The target is a DUF6630 domain-containing protein from Thomasclavelia, possibly a single domain of it: MGLFDRFKKEKIYSMATEKKCDNELLEIVRNVSFNNEAILKNAQNYIENTIEYYQNHLTDYEDRGISNQDKISFLQWVGCIDLLKSYGYVCECDWKESKDEFLLQISTLKEIGLLGLKINSNWLDKEQDIPGWCAKLEEKWGKLNGVIGAFDIDSDSYVMFICKKEDLEILMVLAEKFGYRIDYAKNM

Our starting minibinder has 66 residues: RRGRRDDDDDPARRAAKRFTAFVRAVENLPGPPTPEQIEILRAAAENEELFKKMNAFLVDEDAPLQ

This is the structural model for those sequences.
Amino acid sequence: MGLFDRFKKEKIYSMATEKKCDNELLEIVRNVSFNNEAILKNAQNYIENTIEYYQNHLTDYEDRGISNQDKISFLQWVGCIDLLKSYGYVCECDWKESKDEFLLQISTLKEIGLLGLKINSNWLDKEQDIPGWCAKLEEKWGKLNGVIGAFDIDSDSYVMFICKKEDLEILMVLAEKFGYRIDYAKNM
Amino acid sequence: RRGRRDDDDDPARRAAKRFTAFVRAVENLPGPPTPEQIEILRAAAENEELFKKMNAFLVDEDAPLQ
């Protein structure tokens, strides 16, 4: 067993014993937002008062084709993702958008600065697509273990964030436990 | 998959969305945007070619400011 495997196991164990959030969705929000207390407070309120939140954000949900006929958990899922987006921790890009639009959206993410990542537009082939661009960025960020994750919200867009590889593995498990999907953006 | 209803065909709303994204991207830089950067961002929201140049600047540290 290599030192990498031991370190990964110890990090996962440490995170599992450091309880900050009882709800899997709230823990996802905590992880993706780098422990931002204002976001966490708002997310907890949205989760506890989902129908009130929905009624106060009807246009946002209608723009996505979502209504109160959808599961409460799905309203919570999307509402928390939109909260993360409003604070600059999530960006969204239509599947057919250009390289320039993709790079603009990725550049809005606070994770770039928080993780010390760099972006060079010349790394990306304009004839590729979002999965290919995400894979290339991850290749360039390999020494820093920066990866691009995505939330599945049943949309024709990529709903993306950036984190460390070990965190994405944890986030994928948390999302599955909540009944939804997080994966590498390149695998969406 | 659900398509998003939005105003992509409205040039003014598309420009406003681009301006907002540029401002947010500049806020990720190590310091606050200068008045020159703010004016460049405003012009970029109204000009597709300038938008492409500013986008290259935001993702390429070696790109000069206009």

The site combines an acidic loop at target D154 to D156, a stretch from D63 to F74, the helix around L104, and the segment from K118 to S121. All structures and binding effects here are model predictions, and experiments might tell a different story.

We begin with R2Y+D8R+F22M. The starting design has no reliable pose, so the old residues have no contacts to describe. Together, the edits are predicted to improve binding, and this becomes the current lead. Y2 lies against target I66, D70, F74 and D154, hydrogen bonding to D70 and pairing backbones with D154. M22 rests on target L104, while R8 sits near the like charge of target K96. Tyrosine plausibly suits this partly greasy, partly polar patch, though the credit is shared.

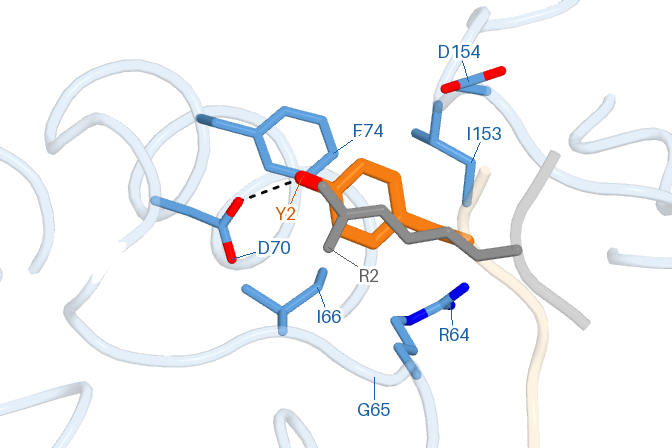
R2Y beside target I66, D70, F74 and D154, with the old side chain gray, the new one orange and target residues blue. Only one of the repeated predictions is pictured each time, with dashes for its possible hydrogen bonds; the description keeps to bonds found in a majority of the models.

Next is F51H, in the binder's third helix, where phenylalanine touches target D100, E101 and L104. Compared with the current lead, it is predicted to reduce affinity sharply. No dependable pose remains, suggesting that a smaller, more polar ring cannot cover the leucine as well.

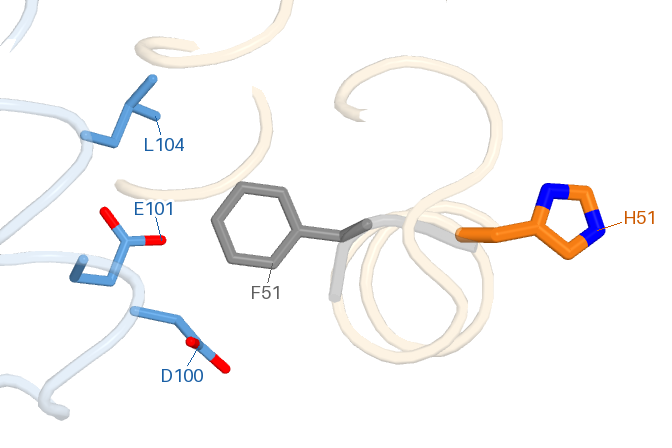
F51H with target D100, E101 and L104.

Now R1F+G3K, in the binder's N-terminal tail. R1 grazes target D154 to D156, and G3 grazes target D63 to G65. The pair is a predicted affinity-enhancing change, and we carry it forward. F1 lies along target D154 to D156, with a backbone hydrogen bond to D154, while K3 makes only glancing contact. The ring may help seat the tail, although this round cannot separate the edits.

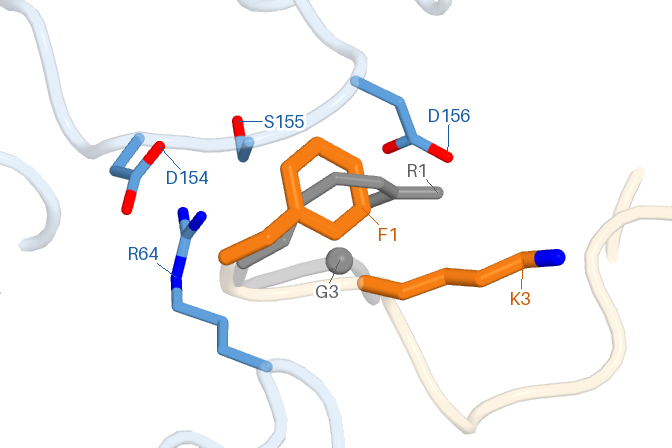
R1F+G3K with target R64, D154, S155 and D156.

E61S changes a loop residue that leans on target K118 and pairs backbones with target I119. It is expected to make no real difference to binding, so we keep E61. Serine retains both contacts and adds a hydrogen bond to the I119 backbone, so the glutamate's charge seems dispensable.

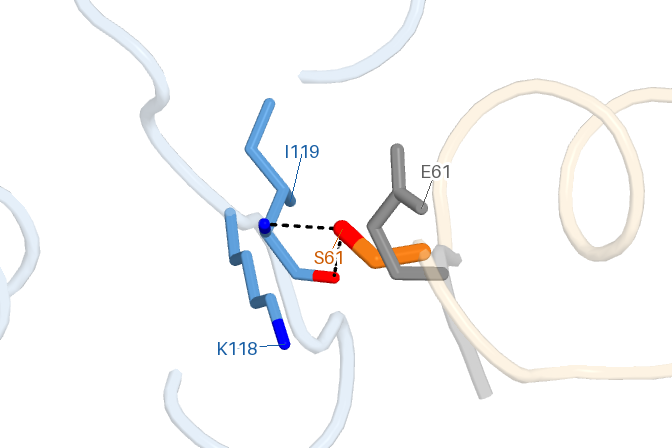
E61S with target K118 and I119.

Then comes N28D+K52R. N28, in the first helix, hydrogen bonds to the backbone of target S107 and T108, while K52 just brushes target D100. Against the current lead, the pair is predicted to reduce affinity greatly. D28 has no lasting contact, and R52 still only brushes D100. Aspartate lacks asparagine's hydrogen bond donor, a likely but unisolated cause.

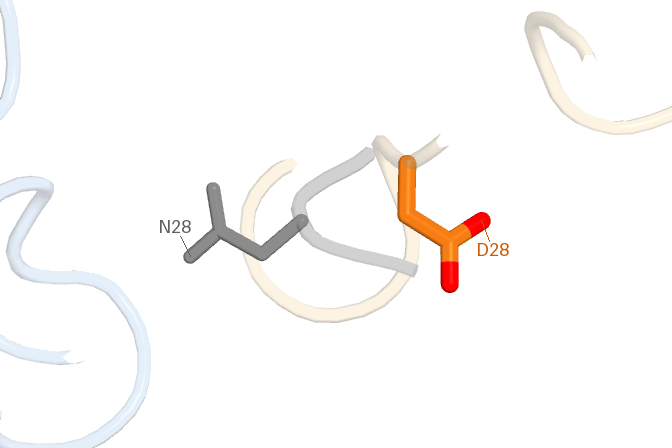
N28D, with no target residue near enough to draw.

In R5P+D6G, R5 pairs backbones with target D63 and touches target G65, while D6 lies against D63 despite their like charges. This is modelled as a strongly affinity-reducing change, leaving no reliable pose. Proline removes a backbone donor and glycine adds flexibility, which together may unsettle the tail.

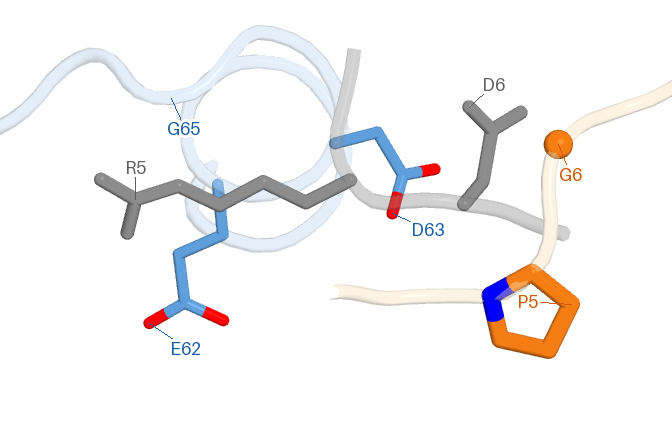
R5P+D6G with target E62, D63 and G65.

Consider F1R+D6V+N55A. F1 lies along target D154 to D156, D6 touches target D63, and N55 hydrogen bonds to the backbone of target D100. The combination is expected to impair binding severely. The pose shifts: R1 loses steady contact, V6 skims target D63 and R64, and A55 meets target L104. R4 bridges to target D70 as Y2 lets go of it. Any of the edits could contribute.

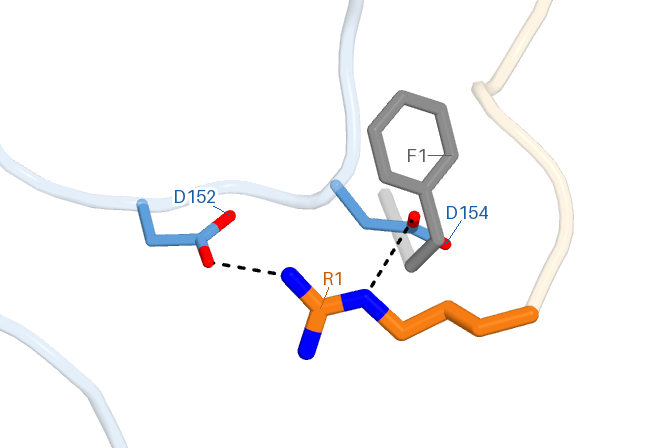
F1R with target D152 and D154.

F1I+R5H+D60E changes F1 on the acidic loop, R5 beside target D63, and D60, which hydrogen bonds to the side chain and backbone of target S121. Relative to the current lead, it is predicted to lower affinity steeply. No convincing pose survives, perhaps because widely separated attachments are disturbed at once.

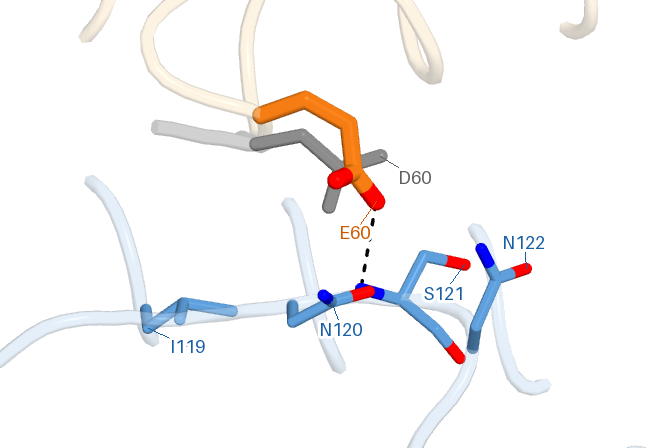
D60E with target I119, N120, S121 and N122.

Now R4S+D6G+R8S. R4 forms a salt bridge with target E92, though it is near target R64 and K85. D6 touches target D63, and R8 bridges to target D94 and D156. The variant is a computed affinity-reducing change. S4 gains a backbone hydrogen bond to target D156, but G6 and S8 hold nothing steadily. The lost salt bridges may matter, as may the glycine.

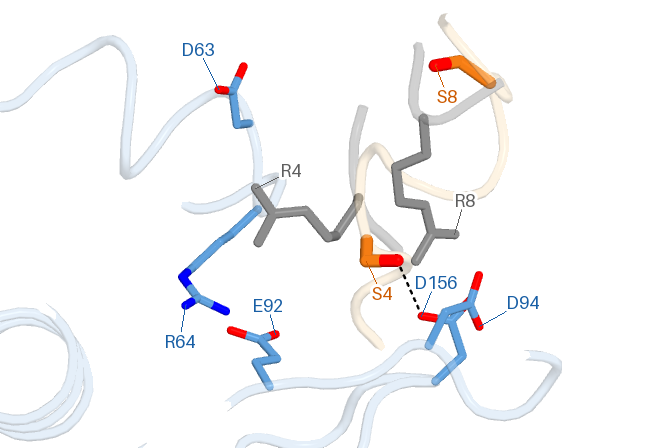
R4S+R8S with target D63, R64, E92, D94 and D156.

D6V alone replaces the aspartate lying against target D63. It is predicted to impair binding. V6 makes no lasting contact, and F1 loses much of its hold on the acidic loop. Removing a repulsion might have seemed helpful, so perhaps aspartate supports the tail's shape.

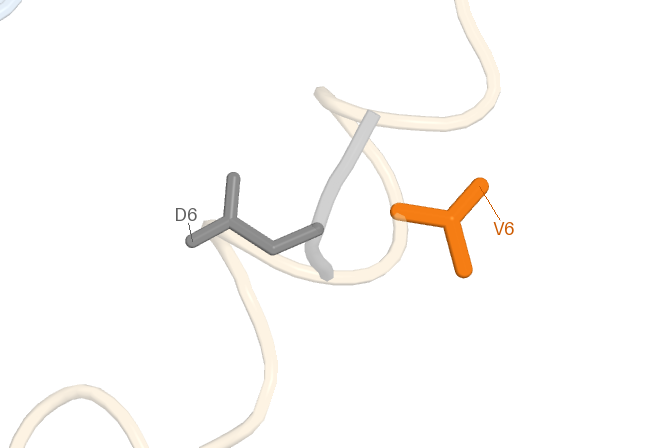
D6V, with no target residue near enough to draw.

R5P alone changes the residue that pairs backbones with target D63. Compared with the current lead, it is predicted to reduce affinity. Proline still touches D63, but the hydrogen bond disappears, as does R8's bridge to target D156. In this design, the tail apparently accommodates proline at a cost.

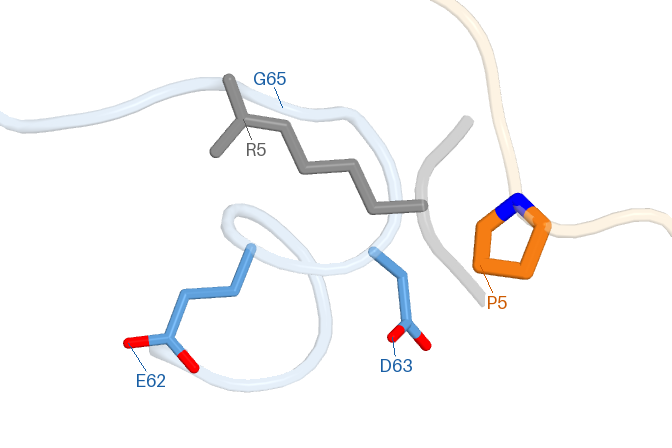
R5P with target E62, D63 and G65.

Y2Q+R4V replaces the tyrosine on target I66, D70 and F74, and the arginine bridging to target E92. This is modelled as a heavily affinity-reducing change, with no trustworthy pose. Losing both an aromatic surface and a salt bridge could release the tail.

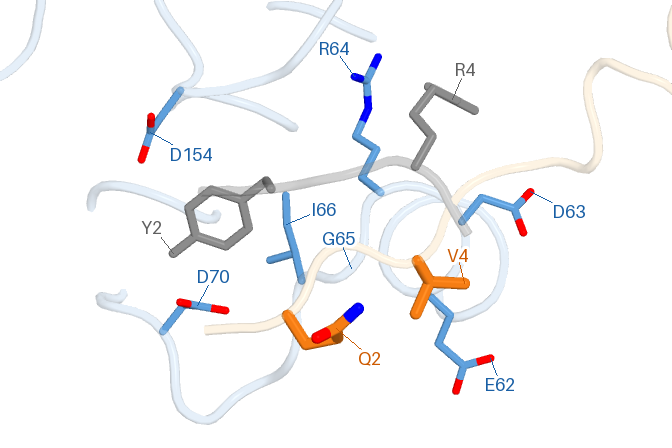
Y2Q+R4V with target R64, I66, D70 and D154.

A25V takes us to the first helix, where alanine scarcely reaches target L104 and S107. It is predicted to improve binding greatly, and becomes the current lead. Valine settles against target S107 and T108, while N28 trades its bond to the S107 backbone for one to target K110. The extra methyl groups likely fill space that alanine leaves empty.

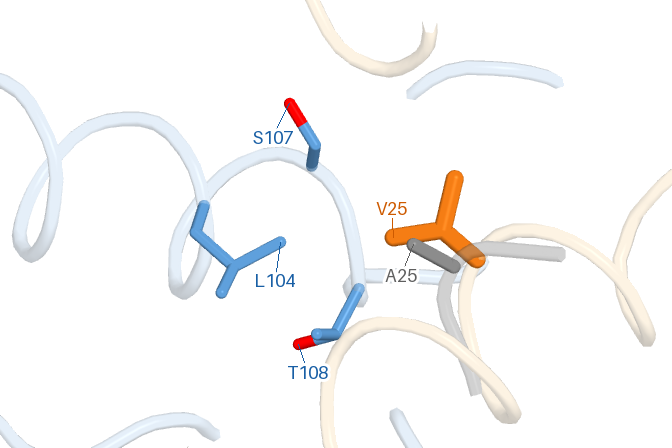
A25V with target L104, S107 and T108.

On that background we try R5P+D62A. R5 pairs backbones with target D63, and the binder's D62 has no steady partner. Against the current lead, the pair is predicted to preserve affinity, and we do not keep it. P5 only grazes D63, and A62 remains free. Either V25 or A62 may offset proline's earlier cost, but the contacts do not settle this.

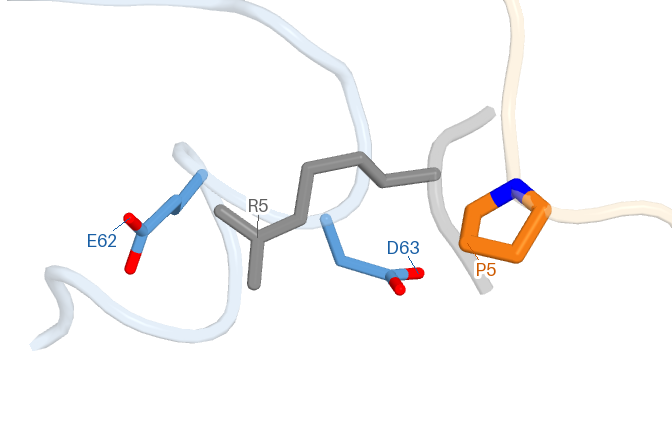
R5P with target E62 and D63.

In A12E+K17S+D60E, A12 has no steady contact, K17 bridges to target E97, and D60 holds target S121. This is a predicted affinity-reducing change, and a large one. None of the new residues engages the target steadily, and V59 leaves target I119. The lost bridge may contribute, and glutamate may be too long for the S121 bonds.

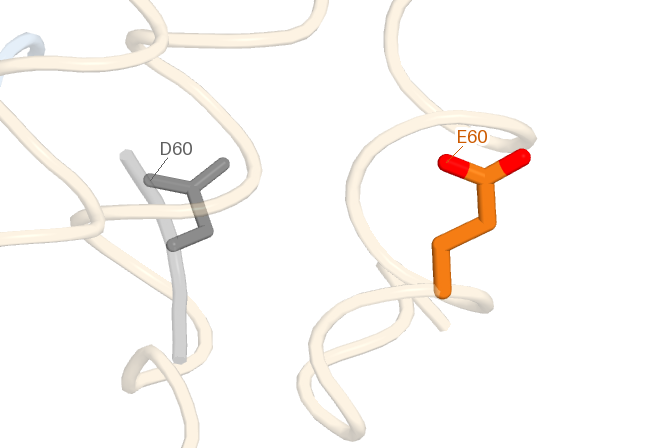
D60E, with no target residue near enough to draw.

F1R alone removes the ring lying on target S155 and D156, at a position whose backbone bonds to target D154. It is expected to impair binding. Arginine only skims D154 and S155, and the hydrogen bond goes. Despite the loop's negative charge, close packing seems more useful here than a positive side chain.

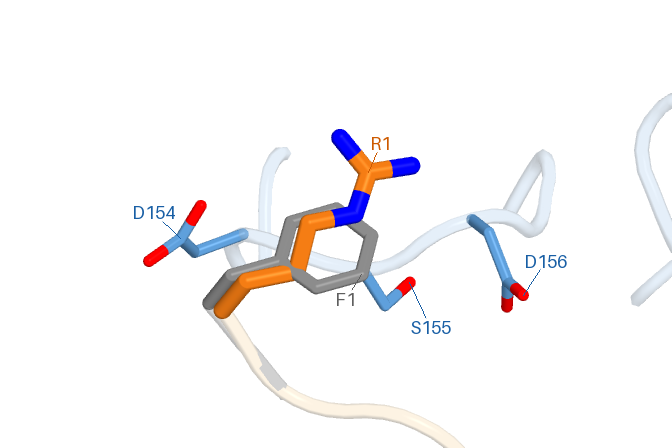
F1R with target D154, S155 and D156.

The best design overall carries R1F+R2Y+G3K+D8R+F22M+A25V, with a confidently modelled interface and far better predicted binding than the start: FYKRRDDRDDPARRAAKRFTAMVRVVENLPGPPTPEQIEILRAAAENEELFKKMNAFLVDEDAPLQ

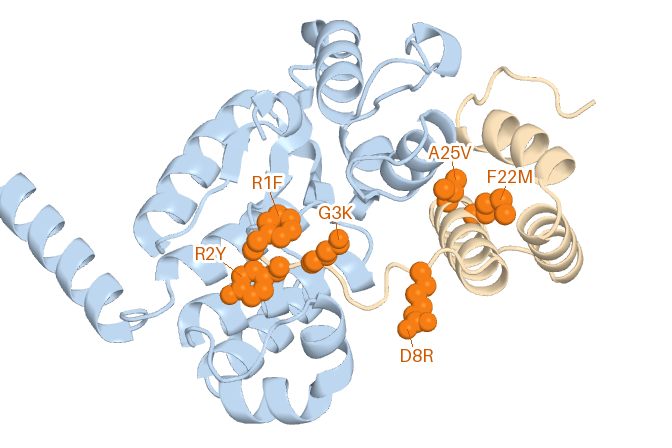
The final complex, with the target pale blue, the binder pale orange and side chains that differ from the start as orange spheres.

So what does this target want? The predictions favor hydrophobic packing along its L104 helix, most clearly from valine at binder position 25 and phenylalanine at 51, with A21 and M22 alongside. In the tail they favor phenylalanine at 1 on the acidic loop and, on evidence from combined edits, tyrosine at 2 against target I66, D70 and F74.

Around these, the favored design keeps positive side chains at 4, 17 and 18 for target E92, E97 and E101. R24, N28 and N55 hydrogen bond to the target's backbone, V59 covers target L103 and I119, and short, acidic D60 holds target S121. None of these is tested alone. Position 61 tolerates serine.

The predictions argue against histidine at 51, arginine at 1 and valine at 6, and suggest caution with proline at 5, aspartate at 28 and glutamate at 60. Above all, they favor checking how a side chain fits before choosing it for its charge.